Q: The target is a poly(hydroxyalcanoate) granule associated protein from Anaerolinea.

Target sequence: MSEEKKSRGTLYDVTRTILLAAVGAASLAQDELTHFVDRLVERGEMAEADARKLVKEVMDRRERLERERKQQMEKQAAGEAVTKADIEALTARIAELSRQIEELKKAQGGS

Starting minibinder: SERERIRERIYRAIRRLRAAAARYARKPDPDEEDDEEVIDAMIDLLRALGEADPEDLAALGPDVLAEIAELFGTTLSLLAIRRRARRRRSS

The two are predicted to dock like this:
């Protein structure tokens, strides 16, 4: 156990979980994150190699989330525009059908 | 009741961190010792979470985990802002 390459598996896993969730909830700069995990290393709570891996993983996730957010916003905006145009076209078609039905009723004289 | 004791310890650590972050935010010119007090509270919360197994952590629920994540992110941002301000005065 003391020779485990992860050295602080439980604390490492908890810290990883919290920081990955934090990057999803708030924007974290790399230097902020690095400074905090360096404190963990200085206090003997995390191995230096684990700290470097953790910072890289959290920053990679932040970049991925930011890219996905931008792509989702672009898709939603395009989808909403297409949906709005489709609804307007359908509404116009329903209005035209309503007029056509009314004309048929008049032409049939109450048949 | 061991699960309840673990949850109480976690909630206490959350309250301690929130209080420490609030005190730190009110300081006009915090120094490195002030940083360490906040960092100590953050590490104490991590230790409390680390004593719980993953299933107990999941049982906290998404609201508590979101609170912890927001508290960590906000606190780290505040520490960074104050540290940068100190470096500008030293440069």

A: All structures and binding outcomes here are computed, and none has been tested by experiment.

Q: The binder's Arg47, in helix 2, forms a salt bridge with target Glu45. What does p.Arg47Leu do?

A: It is predicted to improve binding, and this variant becomes the working design. Leu47 rests against target Leu11 and Glu45, while binder Asp44 gains a salt bridge to target Arg43. Covering a hydrophobic side chain is probably worth more here than the original charge pair.

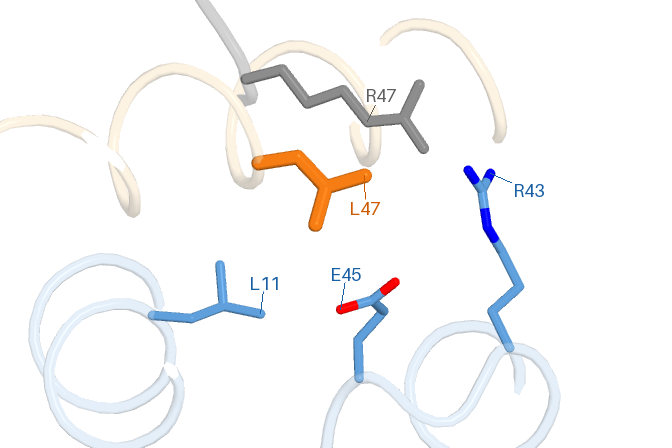
The p.Arg47Leu site with target Leu11, Arg43 and Glu45, showing the old side chain in gray, the new in orange and target residues in blue. The close-ups each come from a single predicted structure, whose polar contacts are dashed; only those that persist from model to model count as bonds in the text.

Q: With Leu47 touching target Leu11 and Glu45, what about p.Leu47Phe?

A: Computed binding goes down, so leucine stays. Phenylalanine meets the same residues, and the contacts alone don't explain the loss. A rigid ring may fit less well.

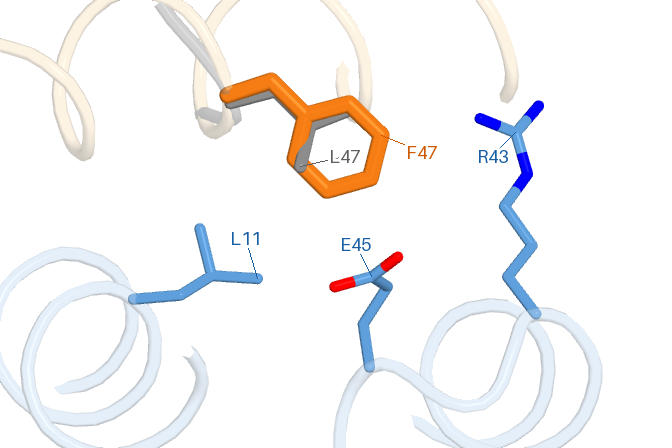
The p.Leu47Phe substitution beside target Leu11, Arg43 and Glu45.

Q: In binder helix 4, Arg83 pairs with target Glu32 and lies against His35. How does p.Arg83Ala fare?

A: The variant is predicted to bind more weakly and is dropped. Alanine only grazes Glu32, binder Leu79 loses that residue, and the binder shifts, picking up target Ile87 and Leu90. Arginine's reach and charge probably help anchor this end of the helix.

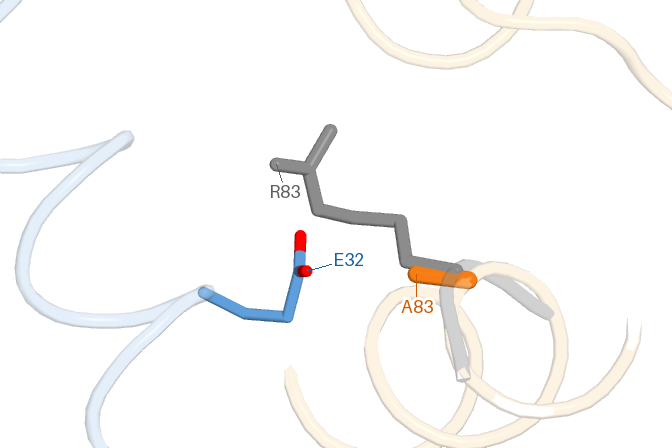
The p.Arg83Ala substitution with target Glu32.

Q: Binder Phe72, also in helix 4, contacts target Ile18 and Phe36. What happens with p.Phe72Tyr?

A: Predicted binding is essentially unchanged, and the working design keeps phenylalanine. Tyrosine holds both contacts, suggesting that the ring does the work and the hydroxyl is tolerated.

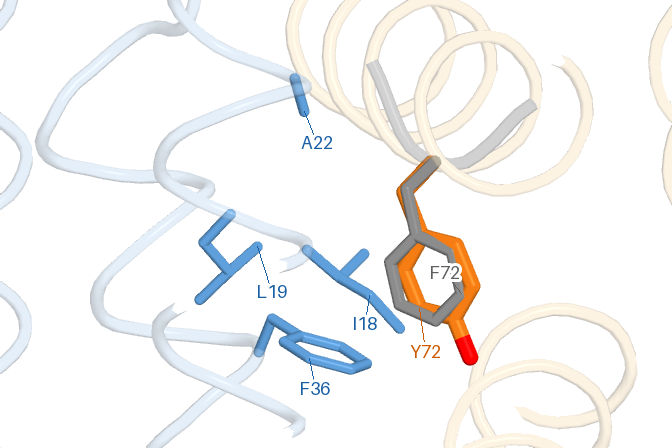
The p.Phe72Tyr substitution among target Ile18, Leu19, Ala22 and Phe36.

Q: Further along that helix, Leu79 leans on target Glu32. What about p.Leu79Arg?

A: It is predicted to be harmless, but brings no gain and isn't kept. Arg79 retains the contact and adds a salt bridge to Glu32. That may be worth little because binder Arg83 already pairs with this glutamate.

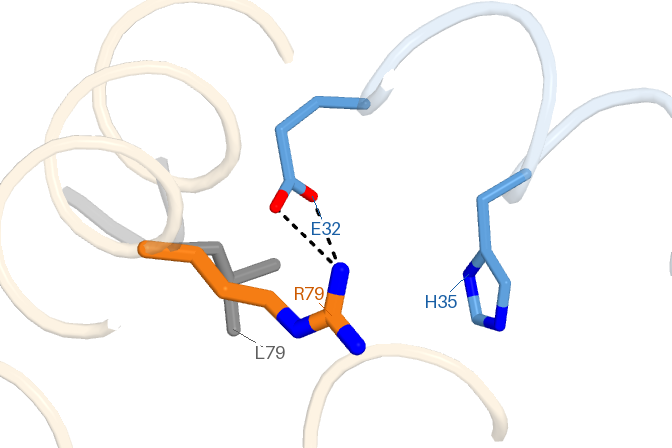
The p.Leu79Arg substitution near target Glu32 and His35.

Q: Binder Leu76 touches target Leu28 and Phe36, and binder Arg87 pairs with target Asp31. What follows from p.Leu76Asp/p.Arg87Asn in helix 4?

A: Computed binding goes down sharply, and neither is kept. Asp76 still meets Leu28 but loses Phe36 and sits near the like-charged target Glu32. Asn87 has no lasting partner, and in the shifted complex binder Arg83 leaves target His35. Both a misplaced acid and a lost salt bridge could contribute.

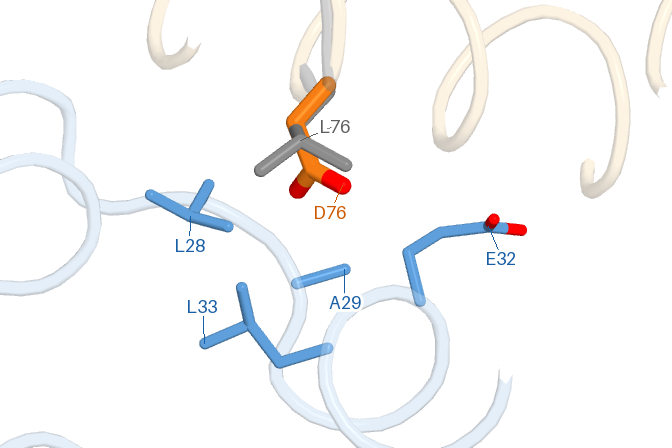
The p.Leu76Asp site with target Leu28, Ala29, Glu32 and Leu33.

Q: What about p.Leu47Glu/p.Leu79Tyr, replacing the leucine on target Leu11 and Glu45 and the one on target Glu32?

A: This variant is predicted to bind far more weakly, so both leucines stay. The binder moves, with Tyr79 still on Glu32. Glu47 bridges to target Arg43, but gives up Leu11 and brings its negative charge close to Glu45. That seems the likelier cause, though the substitutions aren't separated.

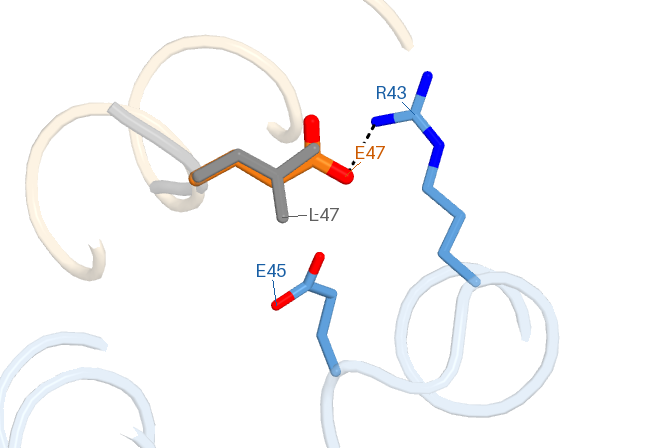
The p.Leu47Glu site with target Arg43 and Glu45.

Q: Back at the binder's ring on target Ile18 and Phe36, what does p.Phe72Gln do?

A: It is predicted to impair binding and is set aside. Glutamine keeps Ile18 but loses Phe36, and the binder resettles with its Leu46 reaching Ile18. Since tyrosine is tolerated, a large aromatic surface is probably what spans the two target residues.

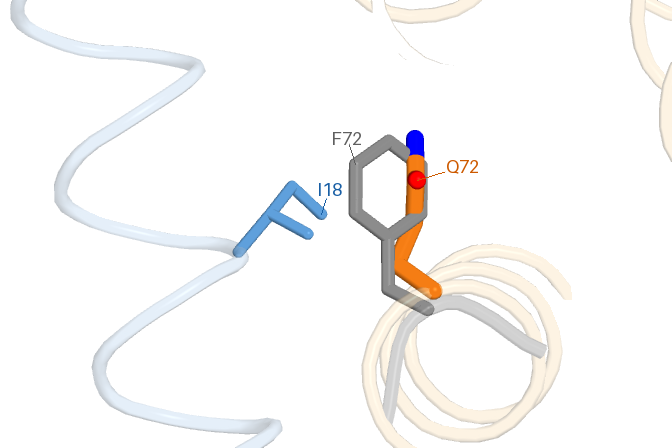
The p.Phe72Gln substitution beside target Ile18.

Q: Binder Arg18 in helix 1 and Glu51 in helix 2 make no consistent target contact. How about p.Arg18Lys/p.Glu51Asp?

A: Computed binding holds about level, and the working design stands. Both replacements keep their charge and neither engages the target, which likely explains the indifference.

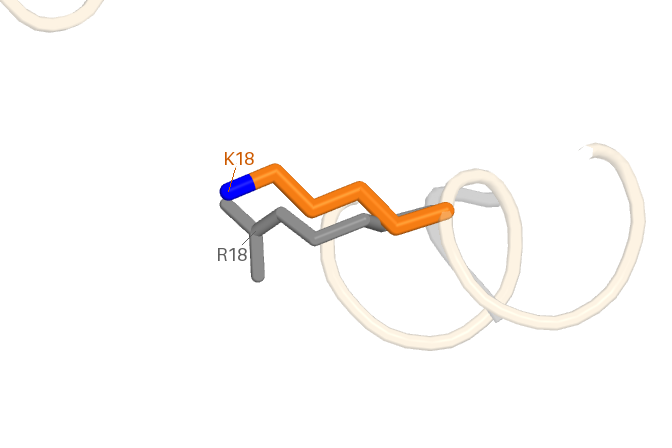
The p.Arg18Lys site, with no target residue close enough to draw.

Q: Binder Gly50 in helix 2 just brushes target Thr10, Leu11 and Val14, as Gly73 in helix 4 does Ala22, Ala26 and Leu28. What does p.Gly50Ala/p.Gly73Ala do?

A: The variant is predicted to bind more tightly and becomes the working design. Ala50 settles on target Thr10 and Leu11, Ala73 on Ala22, and binder Leu46 gains Ile18. The methyl groups probably fill small gaps and steady the helices, though neither can be credited alone.

There are costs. Binder Glu36 trades its salt bridge with target Arg39 for a place near the like-charged Glu42. Binder Ser77 loses a hydrogen bond to the backbone of target Ser27, and binder Leu79 leaves Glu32.

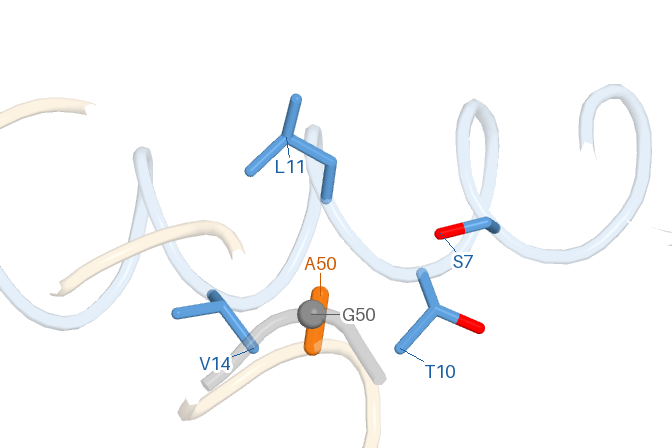
The p.Gly50Ala site with target Ser7, Thr10, Leu11 and Val14.

Q: Ile39 in binder helix 2 touches target His35, Phe36 and Arg39. What about p.Ile39Thr?

A: Predicted binding is about the same, and isoleucine stays. The binder shifts, and threonine loses His35 but keeps Phe36 and Arg39. A smaller branched side chain apparently suffices.

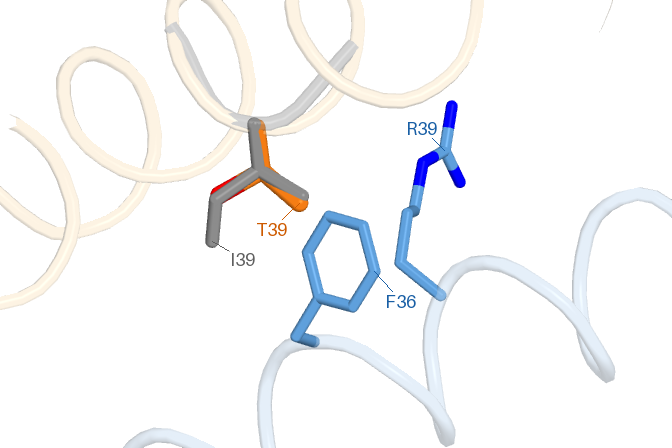
The p.Ile39Thr substitution with target Phe36 and Arg39.

Q: Binder Glu36 sits near target Glu42, and binder Leu76 on target Leu28 and Phe36. How does p.Glu36Met/p.Leu76Pro fare?

A: It is predicted to be very harmful and is discarded. Met36 removes the charge clash and touches target Arg39, but Pro76 holds only Leu28. The binder moves, and its Ile68, Ala69 and Phe72 lose target Ile18, Ala21 and Phe36, respectively. Proline probably distorts helix 4, which could hide any benefit from methionine.

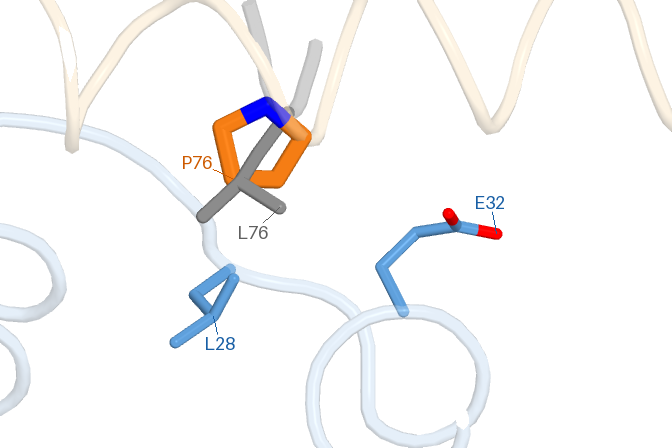
The p.Leu76Pro site with target Leu28 and Glu32.

Q: Binder Ser77 in helix 4 only skims target Ala26, Ser27 and Leu28, while Ile39 touches His35, Phe36 and Arg39. What about p.Ile39Thr/p.Ser77Pro?

A: Together they are predicted to be harmless, with no gain to carry forward. Thr39 again keeps Phe36 and Arg39, Pro77 rests on target Leu28, and binder Asp40 packs against target Arg43. Those new contacts may offset what is lost.

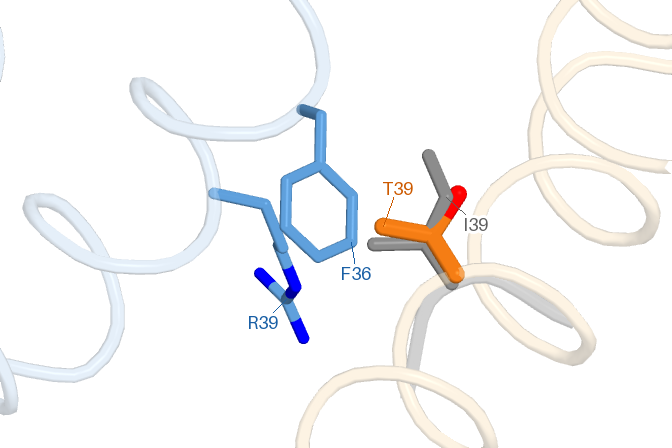
The p.Ile39Thr site with target Phe36 and Arg39.

Q: And p.Ser77Pro alone, at that light contact with the target's loop?

A: Predicted binding is reduced, so serine stays. Proline again meets target Leu28. It may strain the helix, but the contacts don't establish why it is tolerated alongside Thr39 and not alone.

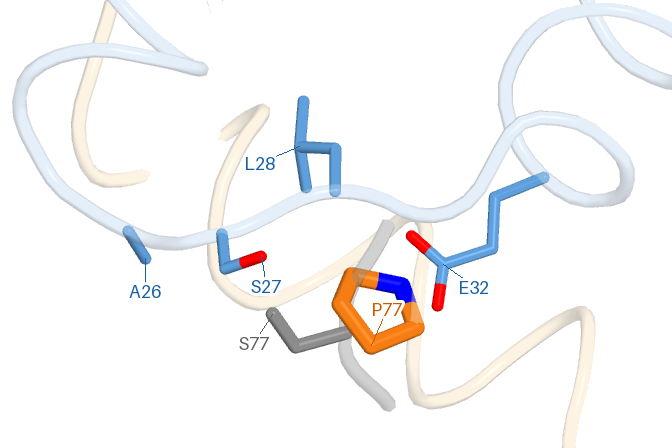
The p.Ser77Pro substitution near target Ala26, Ser27, Leu28 and Glu32.

Q: Binder Ala73 sits on target Ala22, with Ser77 at the edge of that loop. What does p.Ala73Phe/p.Ser77His do?

A: It is predicted to impair binding severely and isn't kept. Phe73 still touches Ala22, but His77 finds no stable partner. The binder is displaced, its Leu46 losing target Ile18 and its Ala69 losing Ala21. Added bulk, perhaps mainly at 73, seems to pry the helices apart.

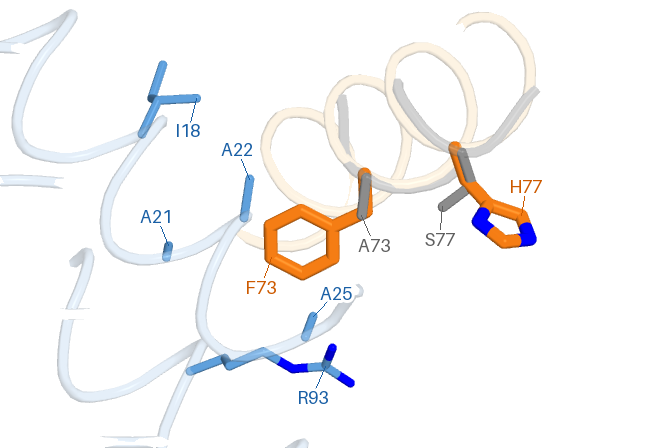
The p.Ala73Phe/p.Ser77His substitutions with target Ile18, Ala21, Ala22, Ala25 and Arg93.

Q: What about p.Ile39Thr/p.Ala58Glu? Ile39 contacts target His35, Phe36 and Arg39, while Ala58, in binder helix 3, has no regular partner.

A: Computed binding hardly moves, and the working design is retained. Thr39 behaves as before and Glu58 stays out of the interface. Binder Ile68 loses target Ile18, apparently at little cost.

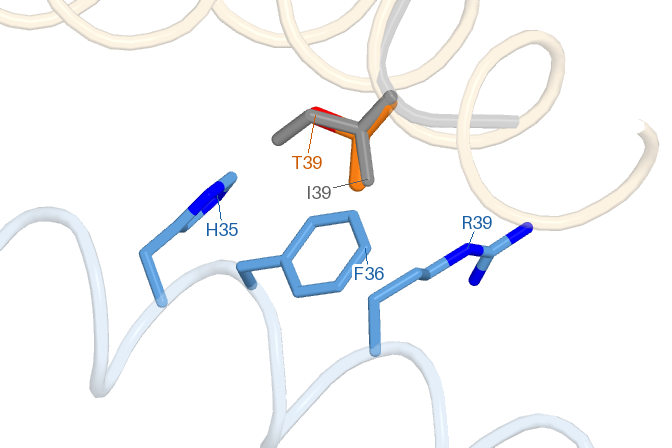
The p.Ile39Thr site with target His35, Phe36 and Arg39.

Q: Binder Ala50 touches target Thr10 and Leu11, and Ala80 in helix 4 touches target Glu32. How does p.Ala50Ile/p.Ala80Ser fare?

A: The variant is predicted to bind more weakly, so both alanines stay. Ile50 adds target Val14 and Ser80 keeps Glu32, but binder Leu46 loses Ile18. Isoleucine may prop the helix away from the target, or serine may be less comfortable in a helix.

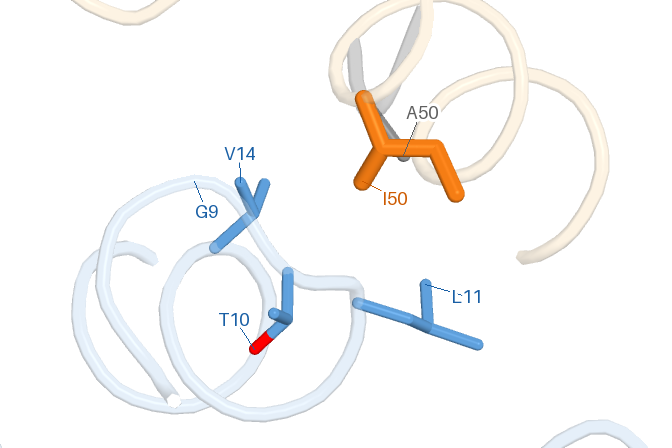
The p.Ala50Ile site with target Gly9, Thr10, Leu11 and Val14.

Q: Binder Phe72 spans target Ile18 and Phe36, and Ala73 meets Ala22. What happens with p.Phe72Asn/p.Ala73Pro?

A: Predicted binding is greatly reduced, and the variant is dropped. Asn72 keeps only Ile18, and Pro73 stays on Ala22. As the binder shifts, its Ile68 and Ala69 lose target Ile18 and Ala21, although its Glu36 leaves Glu42 and regains Arg39. Losing the ring and putting proline in the helix probably both hurt.

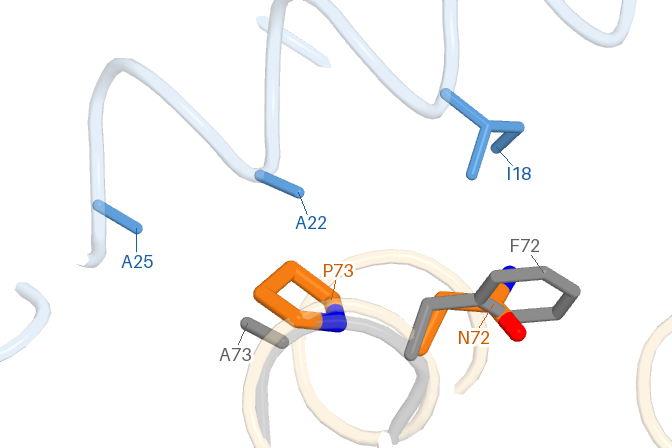
The p.Phe72Asn/p.Ala73Pro substitutions with target Ile18, Ala22 and Ala25.

Q: Which design comes out best overall?

A: The one carrying p.Arg47Leu/p.Gly50Ala/p.Gly73Ala. It is predicted to bind much more tightly than the start, with a confidently modelled interface.

Final sequence: SERERIRERIYRAIRRLRAAAARYARKPDPDEEDDEEVIDAMIDLLLALAEADPEDLAALGPDVLAEIAELFATTLSLLAIRRRARRRRSS

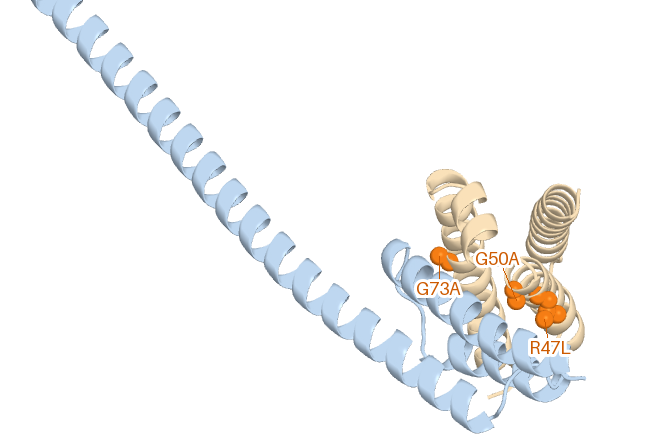
The whole final complex, with the target in pale blue, the binder in pale orange and side chains that differ from the start as orange spheres.

Q: What does this target want from a binder?

A: The predictions favor a hydrophobic face built from helices 2 and 4. Binder Met42, Ile43, Leu46, Phe72 and Leu76 gather around target Phe36, with Leu46 and Phe72 also covering Ile18. Position 72 does best with an aromatic ring, and 47 with leucine against target Leu11. Alanines at 50 and 73, favored as a pair, suit the close approaches to target Thr10, Leu11 and Ala22.

Around that face, binder Arg83 pairs with target Glu32, and binder Asp40 and Asp44 with target Arg43, though only the arginine's role is probed directly. Position 39 accepts threonine and 79 arginine, without predicted gain.

The predictions disfavor small polar residues at 72 and shortening Arg83. Largely on the evidence of paired substitutions, they also argue against acids at 47 or 76 beside the target's glutamates, bulk at 50 or 73, and proline in helix 4, especially at 73 or 76.